# Reshaping a nanobody against a Roadblock/LAMTOR2 domain

The surface this nanobody covers is mostly one helix, lined with arginines, glutamates and leucines, together with a neighboring strand and nearby loops. It belongs to a Roadblock/LAMTOR2 domain-containing protein from Streptosporangiaceae. All structures and binding effects described here come from computation, not experiment.

Target sequence: MDLRREIHEEMLLLRGRTNEITGVLTCTVDGMLVSADLAENVDQTAALTSAVLSMSRRMTDLTRIGELEETLISATRGFTAHYAAGPKLVLTVLAVPGANLGLLRIEGRKTAAKIAAIVERE

Starting nanobody: EVQLVESGGGLVQAGGSLRLFCAASGFISSDDTMAWLRQAPGKRREWVALITYSGRIAYADSVKDRFTISRDNAKNTVSLQMNSLKPEDTAIYFCARLSYYGRRLWGQGTQVTVSS

Co-folded model of the target and the binder:
């Protein structure tokens, strides 16, 4: 319970530092929801994240470029990004069209690292 | 059911200061994250400041060093001190409660108008 609250806190702090983020969600790499700040389709988003990661890992394995660290899905009305939060968790970030992708990546990776550290503590 | 009521809005000249208050009609737990957001006409609602249950604070870049969020759990209030106000700070300001185990709560908002 405290772990999920701590993870939720880190995601809210991420949202508070930038207005380009429209939703955040942390789940396991297998698609089980851990915590979210997202208006709708929370469980579906977690499940679909697992599918995106699975296909992405197959690509990185085939091309021999190492472990998957992040993804970016760019669409006409926004972005969806996934940042590895240690070996077991992933942070999903939704953002508005025209978001500063460099800043988003920096802040997303920082938050994912903090989430990984929370889980490593137990 | 808890309701949030904002107060302290008004008309102020650029460069001036204003202090907003948010009071709950019921209990605000020290376990809740509290925030201020704002919405200008024709724009989407944006974050201004938040203070987490553990006391950590985040500010939007546009208000950093000018606005200060604080909470007083004994008085069941959250406040926003706004200094060096600019015309672009004109908006309806909303207080929000962000709880891991509950739904978000929003106040009705208070108007802040900064004249040039």
């Amino acid at each position: 319970m405290d772990l999920r609250r701590e993870i939720h806190e880190e995601m809210l702090l991420l949202r508070g530092r930038t207005n380009e983020i429209t939703g955040v969600l942390t789940c396991t790499v297998d698609g089980m929801l851990v915590s979210a700040d997202l208006a709708e389709n929370v469980d579906q988003t977690a499940a679909l994240t697992s599918a995106v990661l699975s296909m992405s890992r197959r690509m990185t394995d085939l091309t021999r470029i190492g472990e998957l660290e992040e993804t970016l899905i760019s669409a006409t009305r926004g972005f969806t990004a996934h940042y590895a939060a240690g070996p077991k968790l992933v942070l999903t970030v939704l953002a508005v069209p025209g978001a500063n992708l460099g800043l988003l990546r920096i802040e997303g990776r920082k938050t994912a690292a903090k989430i990984a550290a929370i889980v490593e503590r137990e | 059911e808890v309701q949030l009521v904002e107060s302290g809005g008004g008309l102020v000249q650029a460069g001036g200061s204003l202090r907003l208050f948010c009071a709950a009609s019921g209990f605000i737990s020290s376990d809740d994250t509290m925030a201020w957001l704002r919405q200008a006409p024709g724009k989407r609602r944006e974050w201004v400041a938040l203070i987490t249950y553990s006391g950590r604070i985040a500010y939007a870049d546009s208000v950093k060093d000018r606005f200060t969020i604080s909470r007083d759990n004994a008085k069941n209030t959250v406040s926003l001190q706004m200094n060096s106000l600019k015309p672009e700070d004109t908006a309806i300001y909303f207080c929000a409660r962000l709880s891991y185990y509950g739904r978000r709560l929003w106040g009705q908002g208070t108007q802040v108008t900064v004249s040039s």

Residues are numbered sequentially along each chain, without an antibody numbering scheme.

At the start, the binder's CDR2 residues T52, S54 and R56 converge on target E9. In CDR1, D31 pairs with target R5, while in CDR3, L98 meets target L12 and R104 pairs with target D37. Framework residues R44, E46 and W47 gather around target N19.

## T52W/S54R

The T52W/S54R variant is predicted to bind far worse than the starting design. Both original CDR2 residues hydrogen-bond to target E9, and T52 also rests against target L13. The variant has no reliable modelled placement. Arginine could in principle pair with a glutamate, but these bulky replacements probably fit poorly where small hydroxyl groups sat.

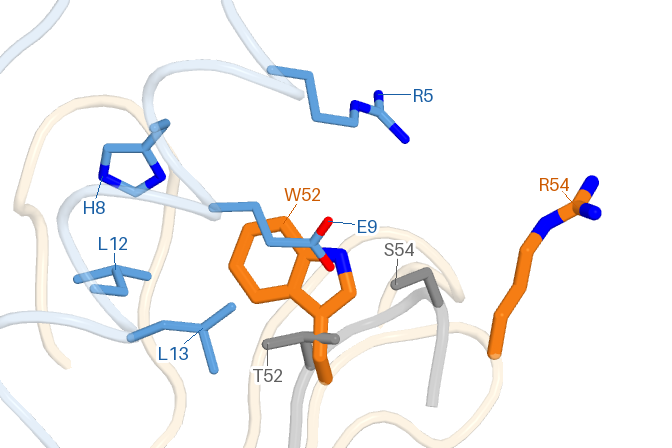
T52W/S54R laid onto the earlier pose near target E9, L12 and L13, with old side chains gray, new ones orange and target residues blue. Throughout, dashed lines are the polar contacts of just the one model drawn; the text counts only contacts that most of the models share.

## S54Y/R56Y

S54Y/R56Y ranks far lower than the starting design. It removes the serine that hydrogen-bonds to target E9 and the arginine that forms salt bridges with target E9 and E10. No dependable binding geometry emerges, plausibly because neutral rings cannot supply the charge that complements this acidic patch.

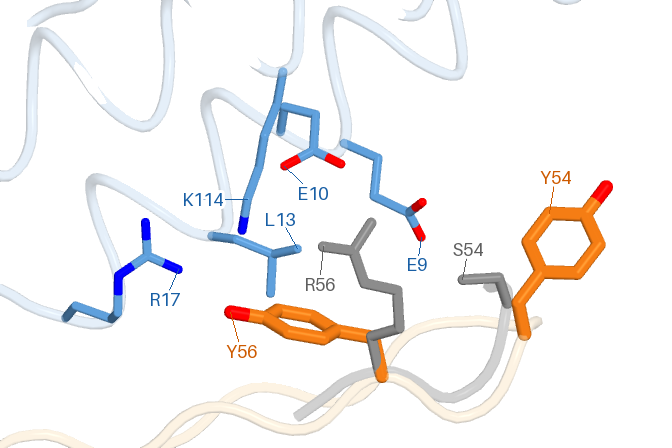
S54Y/R56Y laid onto the earlier pose near target E9, E10 and L13.

## T52Y/S54G

Combining T52Y with S54G is computed to be strongly unfavorable. The binder again gives up its small hydroxyl partners for target E9, and its position becomes uncertain. Tyrosine holds its hydroxyl much farther out than threonine, and glycine has none, so either change could be responsible.

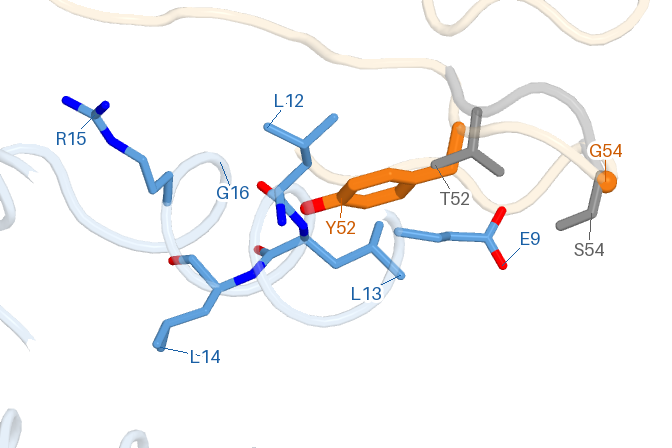
T52Y/S54G laid onto the earlier pose near target E9, L12 and L13.

## D31S

D31S is predicted to be tolerated, ranking about level with the starting design. In CDR1, a salt bridge to target R5 becomes a simple contact, and binder L50 loses touch with target G16. That salt bridge seems dispensable, perhaps because water competes for it. The starting design is kept.

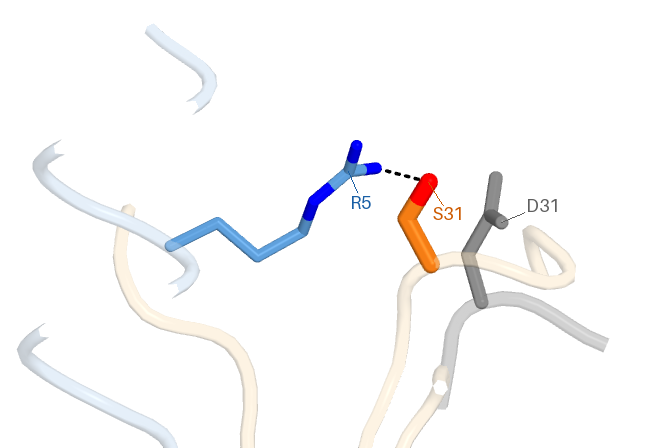
D31S beside target R5.

## T33L/R56Y

The pair T33L/R56Y is predicted to be very damaging. Originally, CDR1's T33 lies against target L12 and R56 bridges to the target glutamates; the variant cannot be placed with confidence. Leucine looks like a natural partner for L12, but its effect cannot be separated from losing the arginine.

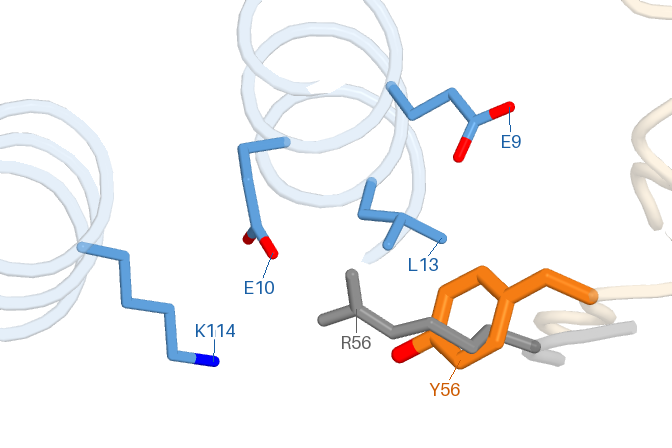
The R56Y change with target E9, E10, L13 and K114.

## D31G/R56F

With D31G/R56F, the binder ranks far lower. Salt bridges to target R5, E9 and E10 are given up, and no trustworthy pose remains. Since serine was tolerated at binder position 31, R56F is the likelier cause, although glycine could also loosen CDR1.

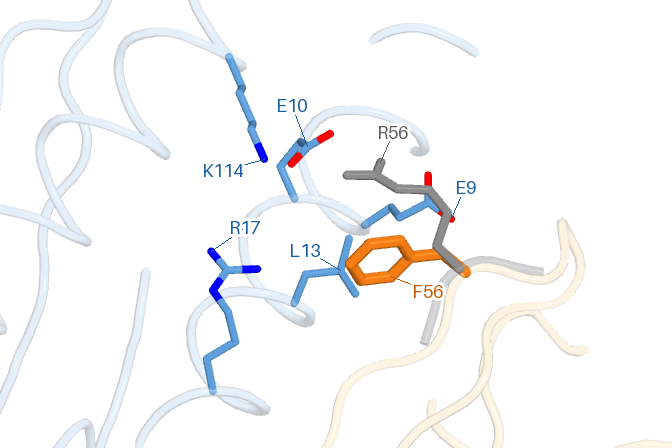
R56F laid onto the earlier pose near target E9, E10 and L13.

## M34I/L98P

M34I/L98P is predicted to bind better and becomes the best design so far. Neither residue at CDR1 position 34 steadily touches the target, while P98 in CDR3 keeps the leucine's contact with target L12. Nearby, the backbone of binder S99 gains a hydrogen bond to target H8, and that of Y100 bonds to target S35 and A36 in the strand. Binder L50 loses contact with target G16.

Proline restricts backbone motion and may hold CDR3 in a shape suited to these bonds, though M34I could contribute from within the fold.

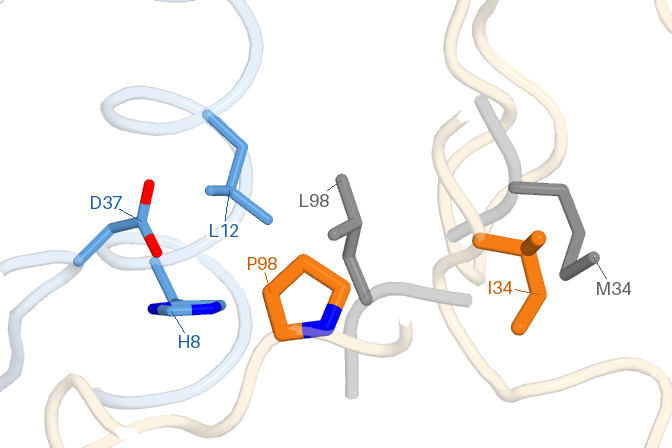
M34I/L98P with target H8, L12 and D37.

## Y53F/R56E

Y53F/R56E is computed to be highly unfavorable relative to the best design so far. In CDR2, F53 keeps the tyrosine's contacts with target R5 and E9 and adds a backbone hydrogen bond to E9. E56 still touches target L13, but replaces the salt bridges with a negative charge close to target E10. Binder T52 and S54 release E9, while T33 picks it up. Charge repulsion is the most plausible culprit.

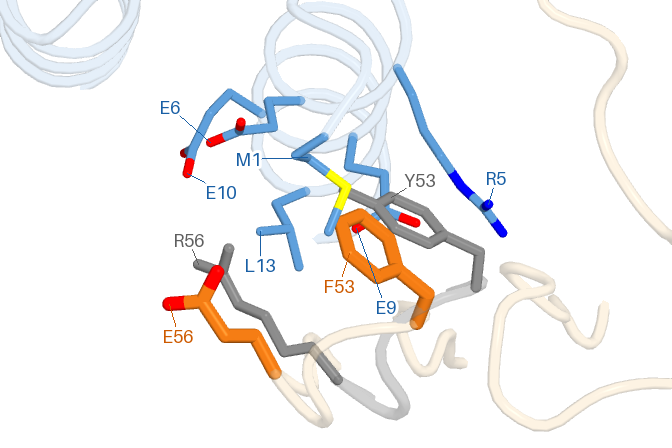
Y53F/R56E with target R5, E9, E10 and L13.

## Y53L

On its own, Y53L ranks lower. The leucine touches target M1 and R5, and the backbones of binder residues 53 and 54 hydrogen-bond to target E9. However, binder D31 loses its salt bridge to R5, and R56 loses the one to E9. The branched side chain may disturb the surrounding polar network more than its new contacts repay.

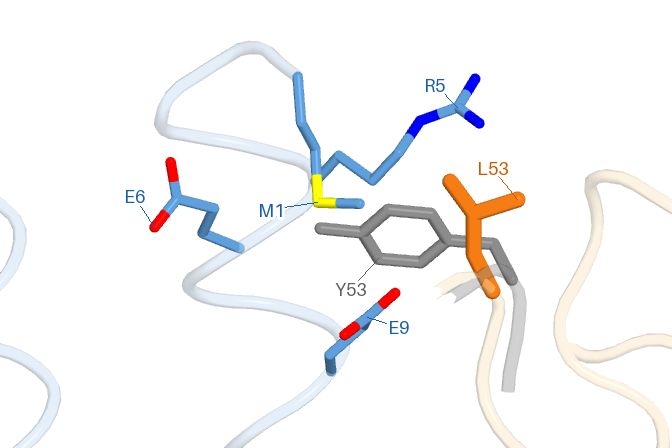
Y53L with target M1, R5, E6 and E9.

## A58P

A58P is predicted to bind much worse. The CDR2 alanine sits against target G16, whereas proline contacts target L13 instead, and binder T52 loses its hydrogen bond to target E9. A glycine lets a partner approach the helix closely, and proline's rigid ring may distort that fit.

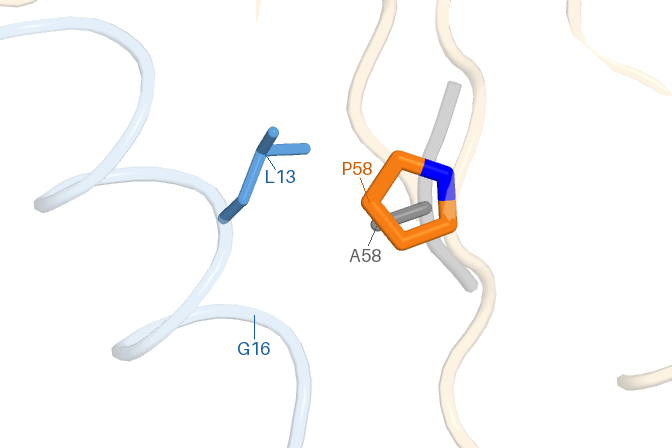
A58P beside target L13 and G16.

## Y101D

Y101D is predicted to be advantageous and is carried forward alongside M34I/L98P. The CDR3 tyrosine hydrogen-bonds to target R4 and lies against R4 and L33, while the aspartate only grazes target A36 and V42. These contacts do not explain the gain, a reminder that touching more of the target need not improve a design.

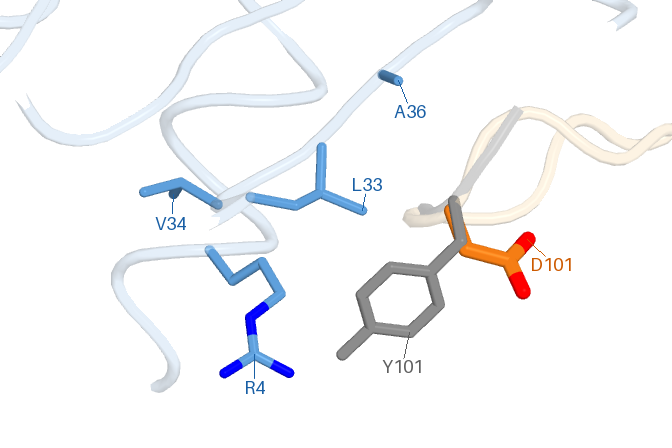
Y101D with target R4, L33 and A36.

## D31P/R104Q

The D31P/R104Q variant ranks far below the best design so far. P31 replaces the salt bridge to target R5 with a backbone hydrogen bond. In CDR3, Q104 removes a positive charge near target R15, but reduces the salt bridge with target D37 to a hydrogen bond. Binder L50 also leaves target L12 and L13, and A58 leaves G16. The charge at 104 may be worth keeping, though the proline could equally be at fault.

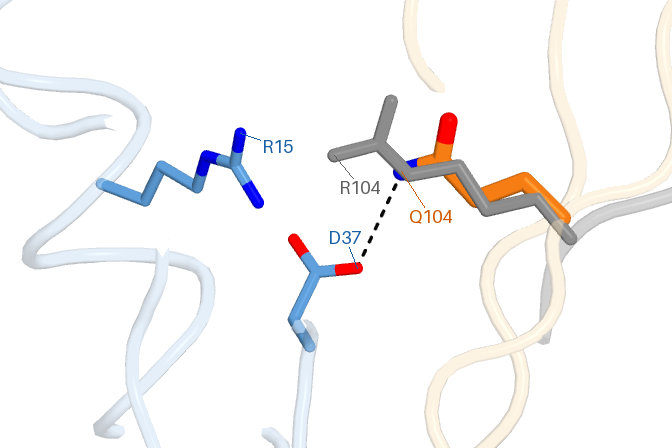
The R104Q change with target R15 and D37.

## Y100H/D101Y

Y100H/D101Y is computed to be unfavorable. H100 retains the backbone bonds to target S35 and A36 but loses the tyrosine's contacts with target R4, R5 and H8. The restored Y101 regains R4 and L33, while binder L50 slips off target L12 and L13. Reversing a favorable change probably costs something, and the smaller ring at 100 may add to it.

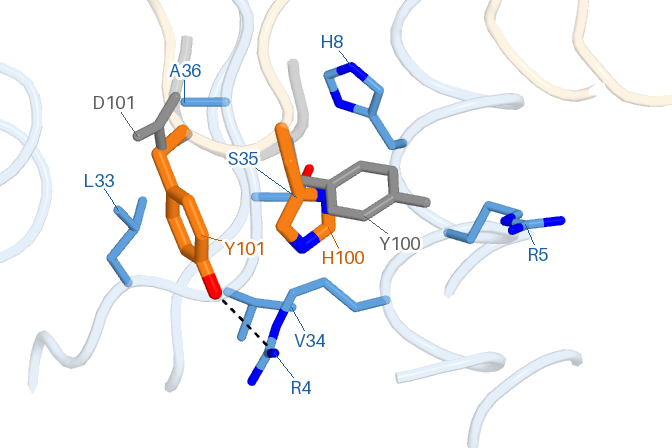
Y100H/D101Y with target R4, R5, H8, L33, S35 and A36.

## D32A/S99Y

D32A/S99Y ranks higher, and both changes are carried forward. Position 32 in CDR1 makes no steady target contact before or after. In CDR3, Y99 keeps the serine's backbone hydrogen bond to target H8, and binder P98 now touches H8 too. The benefit may come indirectly from loop shape, but neither change is tested alone.

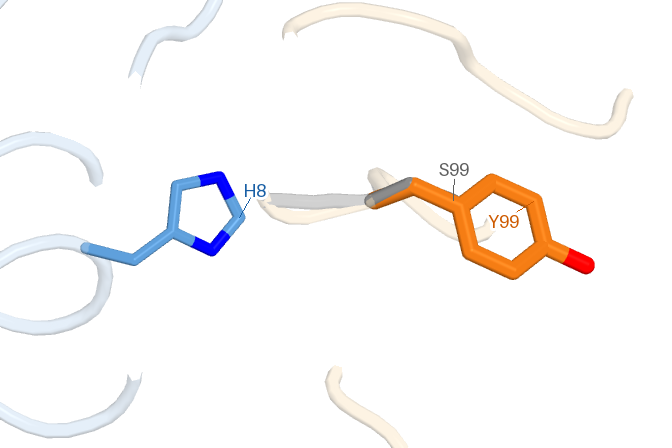
The S99Y change beside target H8.

## Y53K/P98S

Introducing Y53K/P98S is predicted to be severely damaging. K53 trades the tyrosine's contacts for a positive charge near target R5. S98 only brushes target H8 and L12, against which proline sat, and binder R56 loses its salt bridge to target E9. Repulsion and a more flexible CDR3 are both reasonable explanations.

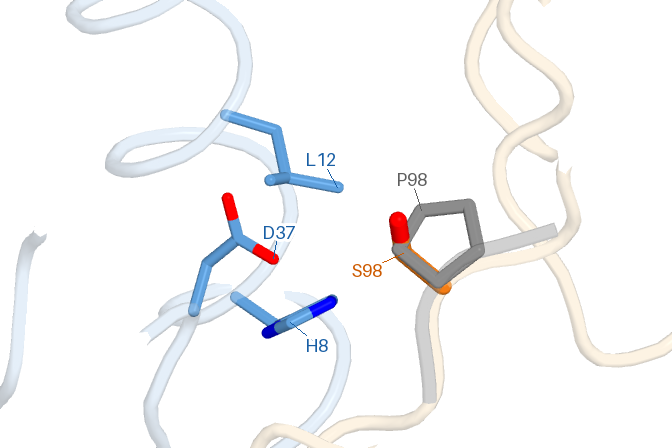
The P98S change with target H8, L12 and D37.

## Y53S/R104K

Y53S/R104K ranks about the same as the best design so far and is not adopted. S53 hydrogen-bonds to target R5 and E9, and K104 preserves the salt bridge to target D37. Binder T52 and S54 release E9 and D31 loses its salt bridge, while W47 and A58 gain contacts with target G16 and L13, respectively. Apparently, E9's hydrogen bonds can be redistributed among small polar residues.

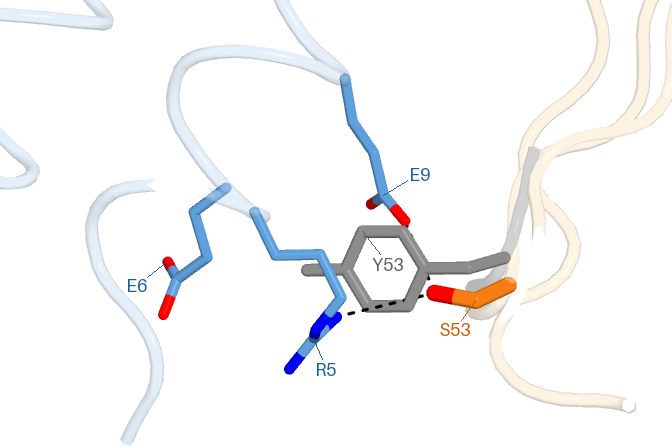
The Y53S change with target R5, E6 and E9.

## T33N/Y59D

T33N/Y59D is computed to be favorable and becomes the best design so far. N33 rests against target L12, which T33 now only skims, while CDR2 position 59 stays at the fringe of target G16 and R17. Binder W47 gains contact with G16, and A58 with target L13. Binder D31 swaps its salt bridge to target R5 for a backbone hydrogen bond, and P98 leaves target H8.

A closer seat on the helix may explain the gain, as might attraction between D59 and target R17, although no salt bridge appears there.

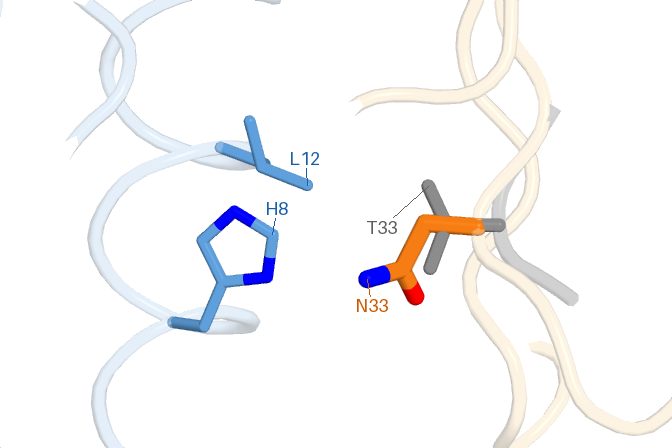
The T33N change with target H8 and L12.

## R56H/D101Y

R56H/D101Y is predicted to bind worse. H56 still touches target L13 but offers a hydrogen bond to target E9 in place of the salt bridges. Y101 only grazes target A36 and V42, as the aspartate did, and binder E46 loses contact with target N19. A mostly neutral histidine probably suits the glutamates less well, though undoing Y101D may contribute.

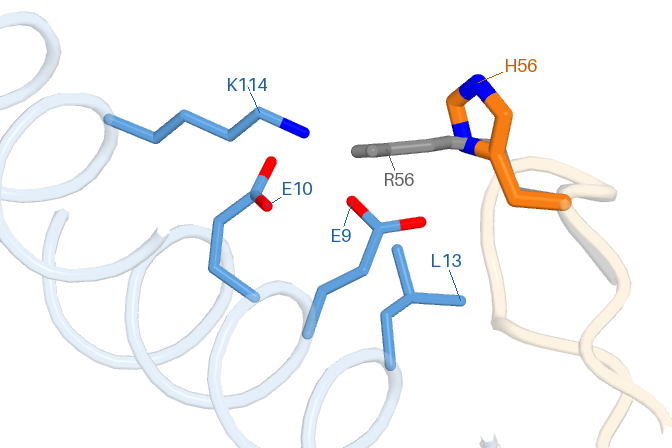
The R56H change with target E9, E10 and L13.

## The resulting design

The best design overall carries D32A/T33N/M34I/Y59D/L98P/S99Y/Y101D. It ranks far higher than the starting nanobody, and its interface is predicted with confidence.

Final nanobody: EVQLVESGGGLVQAGGSLRLFCAASGFISSDANIAWLRQAPGKRREWVALITYSGRIADADSVKDRFTISRDNAKNTVSLQMNSLKPEDTAIYFCARPYYDGRRLWGQGTQVTVSS

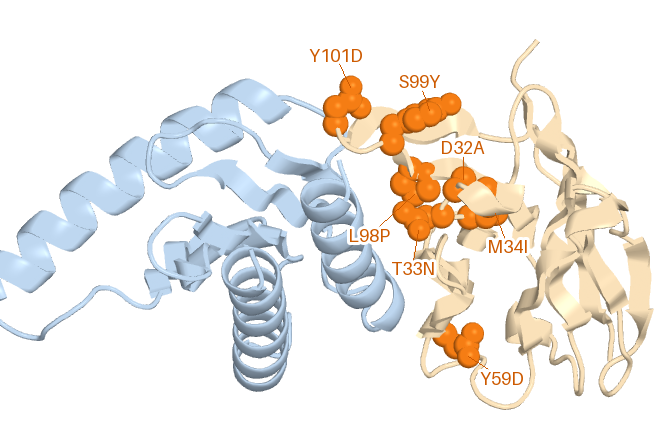
The final complex, with the target pale blue, the binder pale orange and side chains that differ from the start shown as orange spheres.

## What this target wants from a binder

The predictions favor a positive charge and small polar groups facing target E9 and E10, supplied by binder R56, T52 and S54. Every variant replacing R56 ranks lower, although each includes a second change. Binder Y53 lies against target R5 and E9, where serine is tolerated alongside R104K.

Along the helix, the favored design sets N33, L50, A58 and P98 against target L12, L13 and G16, while the untested framework residues R44, E46 and W47 hold the area around N19. In CDR3, the predictions favor proline at 98, tyrosine at 100 with its backbone bonded to the target strand, aspartate over tyrosine at 101, and a positive residue at 104 for target D37.

They argue against bulky residues at binder positions 52 and 54, an aromatic or acidic residue at 56, leucine or lysine at 53, and proline at 58. Only for Y53L and A58P does that warning rest on a change tested alone.